# Substitutions in an antibody Fv against a DUF4160 protein

The target is a DUF4160 domain-containing protein from Bacteroidales.

Target sequence: MGQIAFLRMFMLVSVPTDVNDNRRHLHVFRKGGRHLHSAAKIWIEKNGEPCVEIAESTLSAKENNLLVEAIRRHWNFINDQITKTFNGEKTMVKNIEK

Starting Fv, with VH and VL each numbered sequentially: VH: QVQLQESGPGLVKPSETLSLTCTVSGFSETNYGLHWVRQAPGKGLEWLGVIDAYGITAYNTPFTSRLTISVDTSKNQFSLKLSSVTAADTAVYYCARLASPSDAHWGQGTLVTVSS VL: EIVLTQSPDFQSVTPKEKVTITCRASQHVGGYLHWYQQKPDQSPKLLIKHANQLQSGIPSRFSGSGSGTDFTLTINSLEAEDAATYYCQQHNVSSITFGQGTKLEIK

Folding the sequences together gives this model.
Amino acid sequence: MGQIAFLRMFMLVSVPTDVNDNRRHLHVFRKGGRHLHSAAKIWIEKNGEPCVEIAESTLSAKENNLLVEAIRRHWNFINDQITKTFNGEKTMVKNIEK
Amino acid sequence: QVQLQESGPGLVKPSETLSLTCTVSGFSETNYGLHWVRQAPGKGLEWLGVIDAYGITAYNTPFTSRLTISVDTSKNQFSLKLSSVTAADTAVYYCARLASPSDAHWGQGTLVTVSS
Amino acid sequence: EIVLTQSPDFQSVTPKEKVTITCRASQHVGGYLHWYQQKPDQSPKLLIKHANQLQSGIPSRFSGSGSGTDFTLTINSLEAEDAATYYCQQHNVSSITFGQGTKLEIK
Repeated sequence: MGQIAFLRMFMLVSVPTDVNDNRRHLHVFRKGGRHLHSAAKIWIEKNGEPCVEIAESTLSAKENNLLVEAIRRHWNFINDQITKTFNGEKTMVKNIEK
Repeated sequence: QVQLQESGPGLVKPSETLSLTCTVSGFSETNYGLHWVRQAPGKGLEWLGVIDAYGITAYNTPFTSRLTISVDTSKNQFSLKLSSVTAADTAVYYCARLASPSDAHWGQGTLVTVSS
Repeated sequence: EIVLTQSPDFQSVTPKEKVTITCRASQHVGGYLHWYQQKPDQSPKLLIKHANQLQSGIPSRFSGSGSGTDFTLTINSLEAEDAATYYCQQHNVSSITFGQGTKLEIK
């Protein structure tokens, strides 16, 4: 499990155990949580092109929009870190608020 | 400089557990996960799974119920256990660091035969 | 599962000729496609990563191209030592898959 970014109270994580998912994505957890259930799942590409869209979410519409916009701003960094998590490499955790 | 070496029994009986060890030496960076890949005689390469330095694993779907990959960081040793083996599990087993950050590193492979 | 289909399965080739091997993915893999060479009784050796990045120590007669679903490995002037089996591999998702392999032999 690879922590890649944080945004306010959220930690964005690449979960390589999702081996059946055929699209790159992130799971969103609230900071300080040690639970297995993510608050959201967000696709970051479609057919190899950047495409940030909510797959599943228990968050508010405002929170979802905040996450989607932050991921779009940092798309290349996030996508590179996802590749590193698939190889079992250490990732850098970046604040993506700005 | 980086060397990976597989070791373990070359013969395993059906229904038993295949158990292999990968020893890593000459490695100057510990940021890489370790993959297991196998190759049945005369066949292609099949990815089994990966473990990182923190013990987080990902397994190929057909193996999720039978496969355990683990690491002992104090010994620089990685282990593979595949339970309930059949003849279909006969293969050369490789441990490897795949495709990042500089180059891929493969062990020499070890043949495991599943036979009565 | 992302299936990689190579073509041809087998080719007998005259030295100095150009060889082209294709790899087609069942779905888009972006540029996360790699090429390996495997000689008998040896481990696979990485030739090209990310579709077109030639690895250090690999002769310049090897090149790769393509993106998305269609990828090509080219050997511009085949040498006897290039007789081997070649595999493509994708890592666009956390699960890794390999093509079935292409065996090259020298005529």

All structures and binding effects described here come from computation, not from measurement.

## 1. VH A58R

With VH A58R in CDR-H2, the candidate is more likely to bind, by the model, and becomes the running best. Alanine rests only against target P16. Arginine keeps that contact, reaches target F86 and hydrogen-bonds to the backbone of T85 and F86. Those residues lie near the end of a helix, where exposed carbonyls plausibly suit arginine's several hydrogen-bond donors.

Elsewhere, VH Y32, H35 and A53 pick up contacts with target E89, N87 and G88, respectively. VH T61 loses its hydrogen bond to target N20, and VL Q27 loses one to the backbone of target N22.

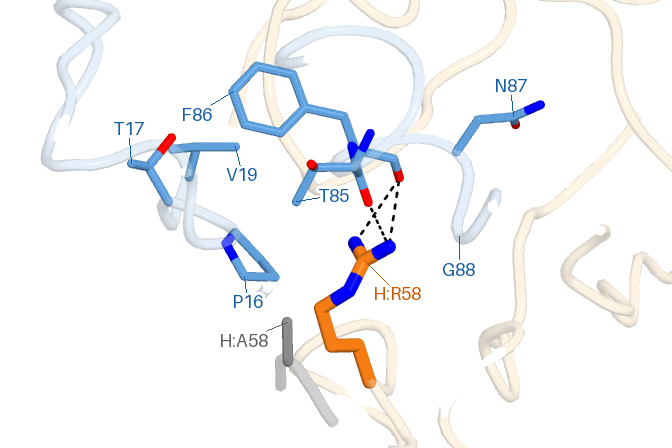
VH A58R, with the old side chain in gray, the new one in orange, and target residues including P16, T85 and F86 in blue. Dashes in these pictures mark polar contacts in a single prediction; the text counts only contacts that most of the models share.

## 2. VH H35T

VH H35T, in CDR-H1, brings a large predicted loss. In the running best, the histidine lies against target N87 and hydrogen-bonds to both its backbone and its side chain. With threonine, the model cannot place the antibody reliably, so there are no new contacts to inspect. Threonine can form hydrogen bonds too, but it is probably too short to stand in for the imidazole ring.

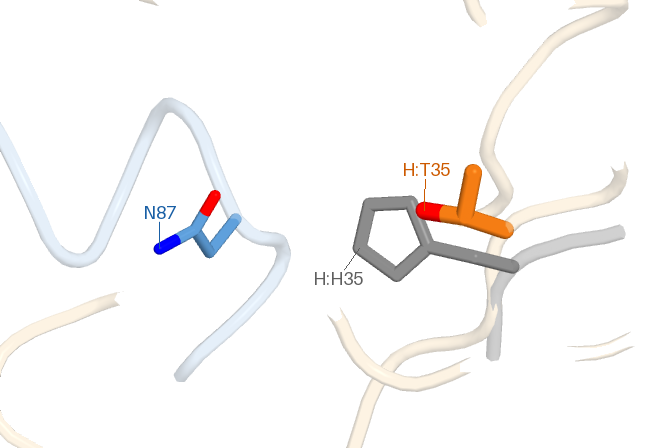
VH H35T beside target N87.

## 3. VH R58Y

The candidate carrying VH R58Y is far less likely to bind, by the model, so arginine stays. No dependable complex emerges once the arginine's contacts with target P16, T85 and F86 are given up. Tyrosine could in principle sit against proline or phenylalanine, but its rigid ring and single hydroxyl seem a poor replacement for a flexible side chain that bonds to two backbone positions.

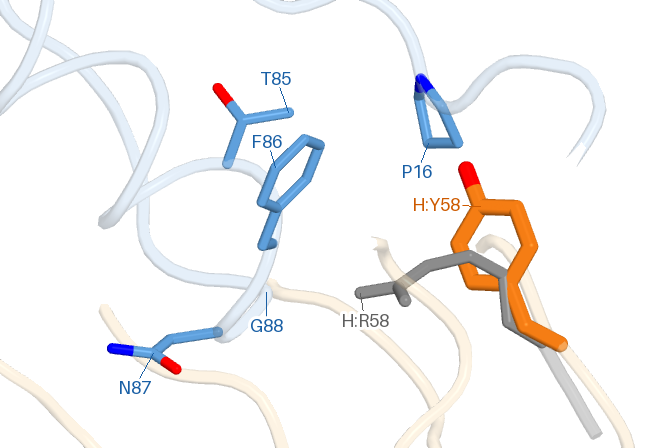
VH R58Y with target P16, T85 and F86.

## 4. VH Y54R

Making the substitution VH Y54R in CDR-H2 gives a predicted loss, and the running best stands. Tyrosine leans on target K90 and hydrogen-bonds to the backbone of target T91. Arginine trades both contacts for a bond to the backbone of target M1, while the backbone of VL H91 gains one to target R24. A possible cost is the new positive charge close to the target's K90.

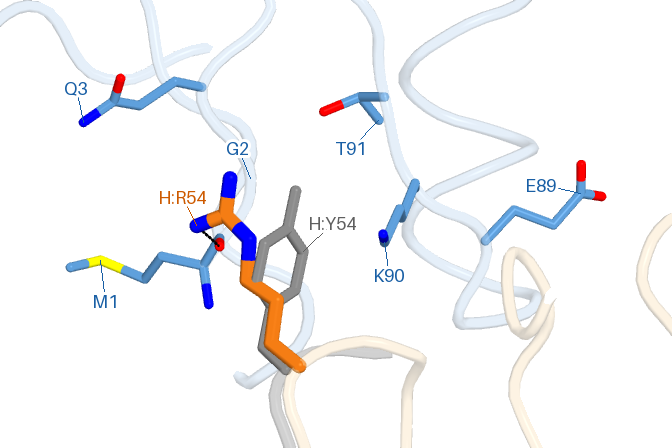
VH Y54R among target M1, K90 and T91.

## 5. VL H91N

VL H91N, in CDR-L3, brings a large predicted gain and joins VH A58R in the running best. Before the substitution, the histidine presses against target T83. The smaller asparagine only grazes target R24, T83, F86 and N87, so the contacts do not explain the gain. A compact polar side chain may fit more easily beside the target helix, but that is conjecture.

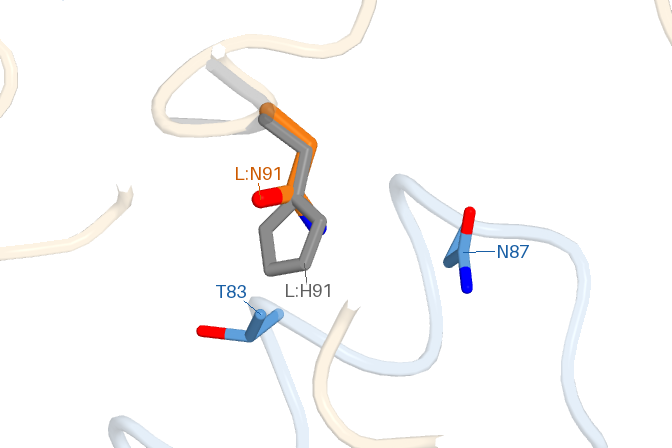
VL H91N next to target T83 and N87.

## 6. VH G33Y

With VH G33Y in CDR-H1, the candidate is far less likely to bind, by the model, and is dropped. Glycine makes a backbone-to-backbone hydrogen bond with target G88, whereas the tyrosine variant has no trustworthy placement. Two glycines can bring their chains very close together, and a bulky ring probably obstructs that approach. It may also restrict the shapes the antibody loop can take.

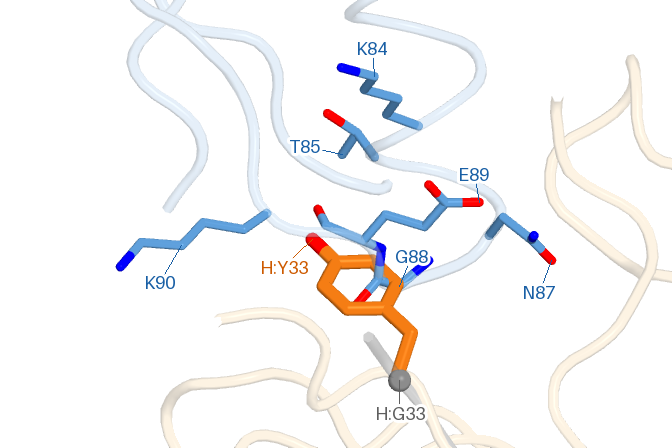
VH G33Y laid onto the earlier design's pose, near target N87, G88 and E89.

## 7. VH A99T

A large predicted loss follows from VH A99T in CDR-H3. Alanine and threonine both merely brush target N87, and the visible changes lie elsewhere. VH H35 loses its hydrogen bond to the side chain of target N87, and VH P101 comes away from target T83 and E89. The branched threonine may shift the loop, which suggests that a residue with little direct contact can matter by positioning its neighbors.

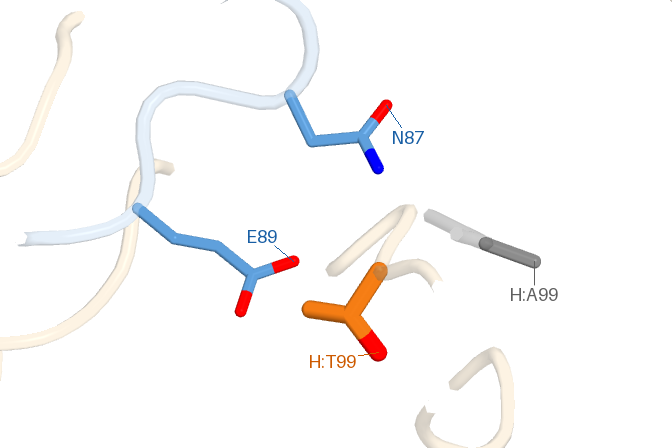
VH A99T with target N87 and E89.

## 8. VH R58K

VH R58K makes the candidate far less likely to bind, by the model. Arginine in the running best touches target P16 and F86 and bonds to the F86 backbone, but lysine yields no reliable binding geometry. Since both are positive, charge alone appears insufficient. The flat guanidinium group, with donors pointing in several directions, probably offers a fit that lysine's single amino group cannot.

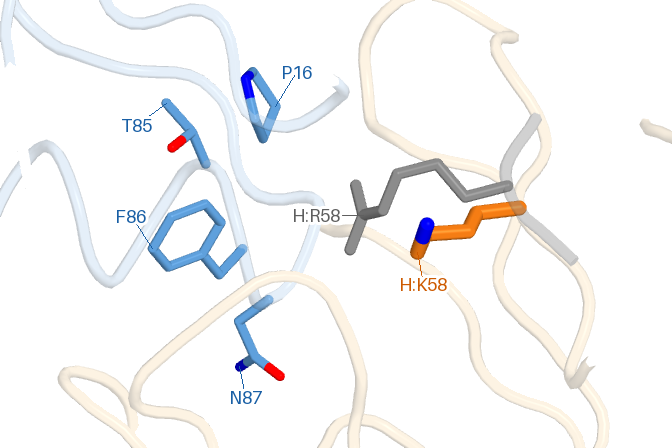
VH R58K beside target P16, T85 and F86.

## 9. VH Y54D

The substitution VH Y54D gives a predicted gain and is carried forward with VH A58R and VL H91N. Tyrosine rests on target K90 and, in this background, hydrogen-bonds to both the backbone and side chain of target T91. Aspartate gives all this up and makes only glancing contact with target M1.

Direct contacts therefore do not account for the result, though electrostatics might. Near target K90, negative aspartate fares better than tyrosine, while positive arginine fares worse in candidate 4. The model shows no salt bridge, so this remains an inference.

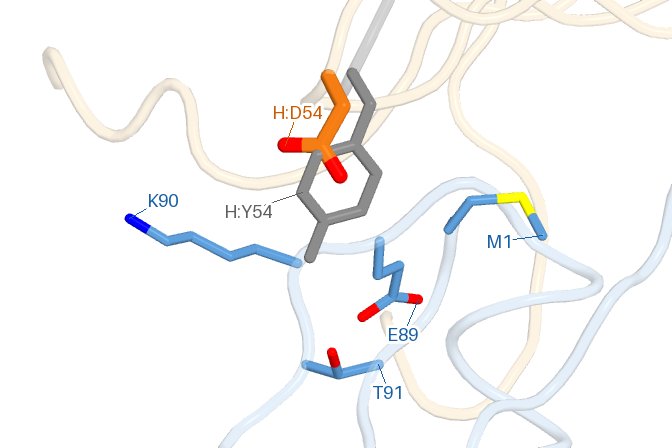
VH Y54D among target M1, E89, K90 and T91.

## 10. VH L98V

In CDR-H3, VH L98V produces a large predicted loss. The leucine's backbone hydrogen-bonds to target N87, which valine scarcely reaches. VH H35 and VH S100 each lose a bond to the same asparagine, and VH P101 loses contact with target E89. A new bond from VL N91 to target N87 does not compensate. Valine branches closer to the backbone than leucine does, so even this conservative substitution may reshape the loop.

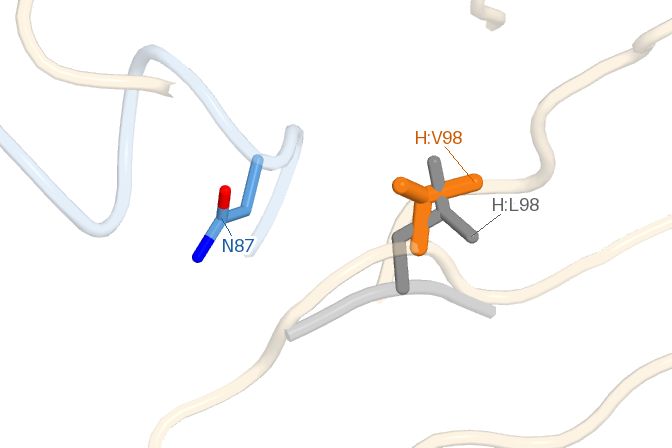
VH L98V next to target N87.

## 11. VH S100D

By the model, the candidate with VH S100D in CDR-H3 is far less likely to bind, and serine is retained. The serine's backbone hydrogen-bonds to target N87, while aspartate only skims target N87 and E89. Repulsion between the new carboxylate and that glutamate could be what disturbs the bond. An acid that suits VH 54 thus meets different surroundings here.

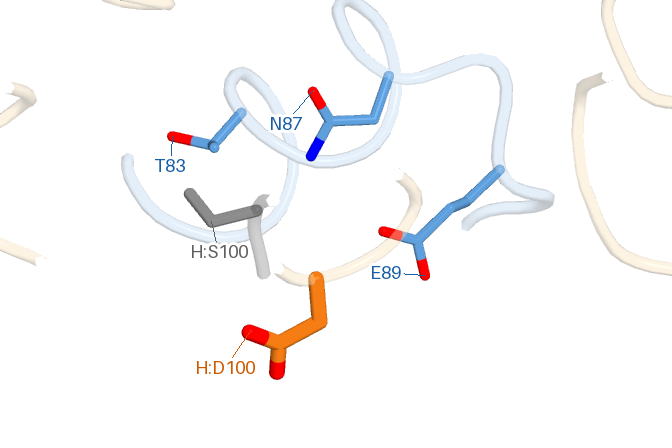
VH S100D with target T83, N87 and E89.

## 12. VH S102D

VH S102D, further along CDR-H3, results in a large predicted loss. Serine hydrogen-bonds to target E89 through both its backbone and its hydroxyl, but aspartate holds no consistent contact with the target. VH H35 and VH S100 also lose bonds to target N87, although VL N91 gains one, and VH P101 leaves target T83. Replacing a hydrogen-bond donor with a negative charge is probably a poor match for glutamate.

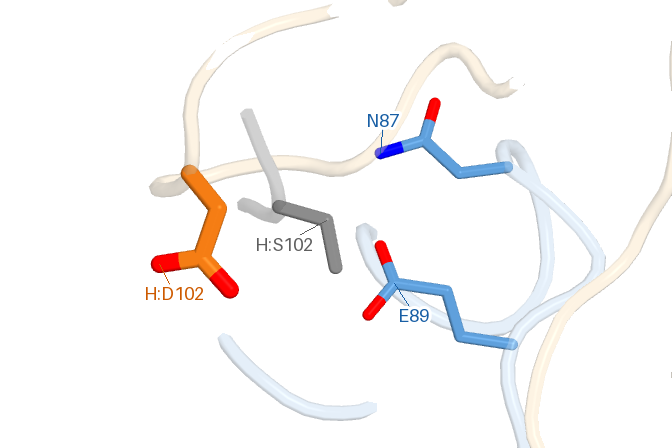
VH S102D beside target N87 and E89.

## 13. VH S102Q

With VH S102Q, the candidate is far less likely to bind than the running best, by the model. Glutamine makes neither of serine's bonds to target E89 and hardly meets it. VH P101 loses that residue too. Around target N87, bonds from VH H35 and VH S100 give way to bonds from VH A99 and VL N91, with VH S100 now simply resting against it. Glutamine is neutral and can donate hydrogen bonds, so charge repulsion cannot be the whole story at this position, and length probably matters.

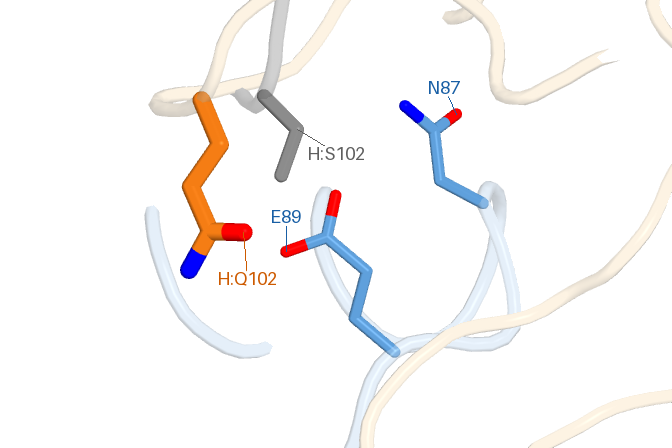
VH S102Q near target N87 and E89.

## 14. VH R58Q

The outcome for VH R58Q is a large predicted loss. In the running best, arginine lies across target P16, T17 and F86 and bonds to the backbone of T85 and F86. With glutamine, the model settles on no convincing complex. The amide retains some ability to donate hydrogen bonds, but it likely lacks the reach and geometry to bridge the target's loop and helix.

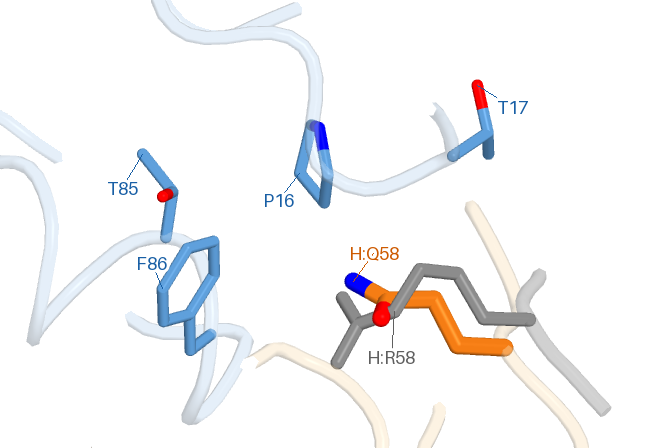
VH R58Q with target P16, T17, T85 and F86.

## 15. VH R58F

VH R58F leaves the candidate far less likely to bind, by the model, and arginine is kept. The variant's position on the target is too uncertain to read contacts from. Phenylalanine offers a hydrophobic face for target P16 and F86, but its side chain cannot replace arginine's hydrogen bonds. Together with the tyrosine result, this suggests that aromatic bulk is not enough here.

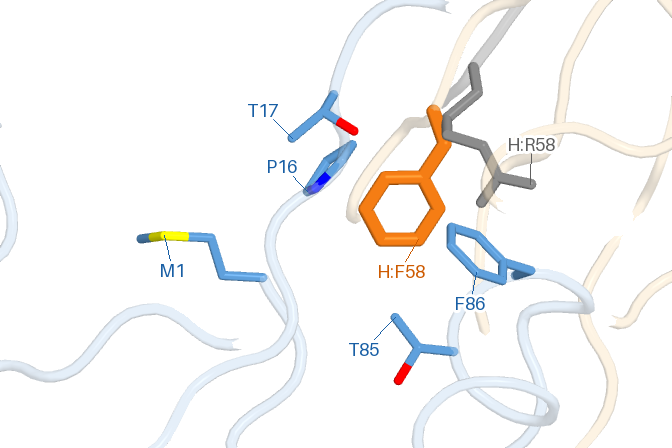
VH R58F beside target P16, T17, T85 and F86.

## 16. VH S102A

A large predicted loss comes with VH S102A. Alanine lacks both of serine's bonds to target E89 and keeps only faint contact with it. VH H35 loses its bond to the side chain of target N87 and VH P101 lifts off target T83 and E89, while the VH A99 backbone gains a bond to target N87. Because alanine removes only the hydroxyl, this is the cleanest indication that the group matters, perhaps by holding CDR-H3 in place.

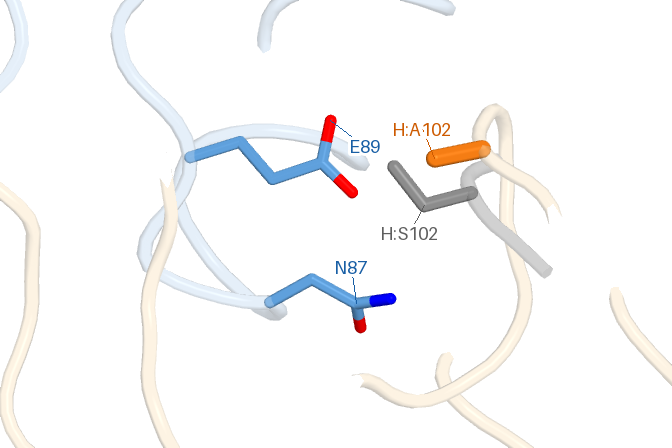
VH S102A next to target N87 and E89.

## 17. VH G33Q

The candidate bearing VH G33Q is far less likely to bind, by the model, and the running best is unchanged. Glycine pairs with the backbone of target G88, but the glutamine variant cannot be placed with any certainty. A flexible polar side chain therefore fares much as the tyrosine ring does, which points to a need for glycine's small size or backbone freedom.

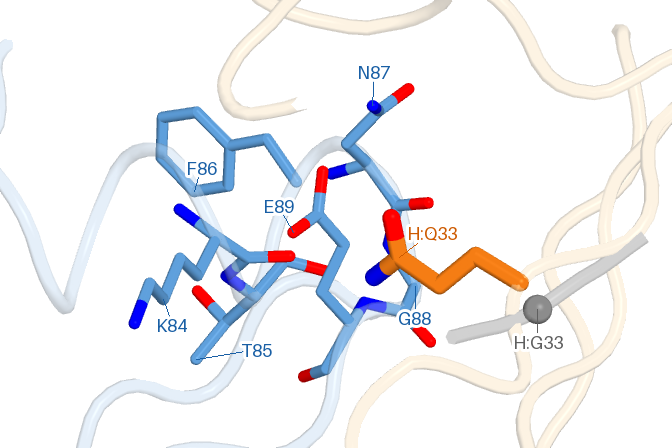
VH G33Q laid onto the earlier design's pose, near target F86, N87 and G88.

## What this target wants from a binder

The best design overall is candidate 9, which combines VH A58R/Y54D with VL H91N. By the model, it is far more likely to bind than the starting Fv, and its interface is predicted with confidence.

Final sequence: VH: QVQLQESGPGLVKPSETLSLTCTVSGFSETNYGLHWVRQAPGKGLEWLGVIDADGITRYNTPFTSRLTISVDTSKNQFSLKLSSVTAADTAVYYCARLASPSDAHWGQGTLVTVSS VL: EIVLTQSPDFQSVTPKEKVTITCRASQHVGGYLHWYQQKPDQSPKLLIKHANQLQSGIPSRFSGSGSGTDFTLTINSLEAEDAATYYCQQNNVSSITFGQGTKLEIK

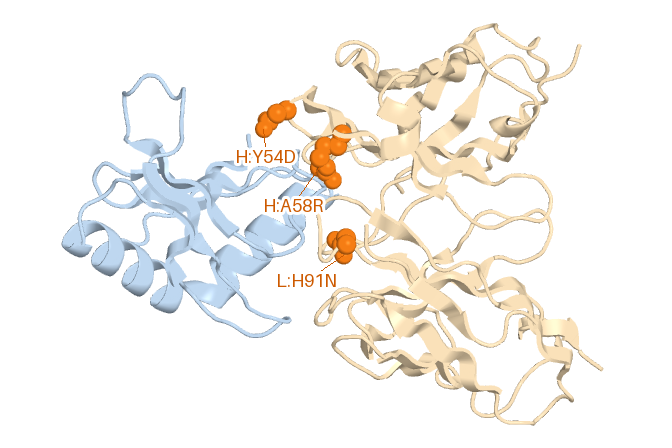
The whole final complex, with the target in pale blue, the binder in pale orange, and the side chains of VH D54, VH R58 and VL N91 as orange spheres.

The predictions favor a heavy chain closely fitted to the target stretch from T83 to K90, where a helix gives way to a loop. Arginine is preferred at VH 58, where it spans target P16, T17 and F86 and bonds to the T85 and F86 backbone. Lysine, glutamine, tyrosine and phenylalanine all bring large predicted losses there.

Target N87 is held by the side chain of VH H35 and the backbones of VH L98 and S100. Next to it, target G88 is best met by glycine at VH 33, and target E89 by serine's small hydroxyl-bearing side chain at VH 102, with VH P101 alongside. The model disfavors shortening VH H35 to threonine, adding bulk at VH 33, branching close to the backbone at VH 98 or 99, and placing acids at VH 100 or 102.

The light chain extends the interface, although most of its contacts go untested by substitution. VL Y32 meets target R24, N79 and T83, while VL N92, V93 and S94 reach target R24, N22 and P16, respectively. At positions with little direct contact, the predictions favor smaller polar side chains: asparagine over histidine at VL 91, and aspartate over tyrosine or arginine at VH 54, near target K90.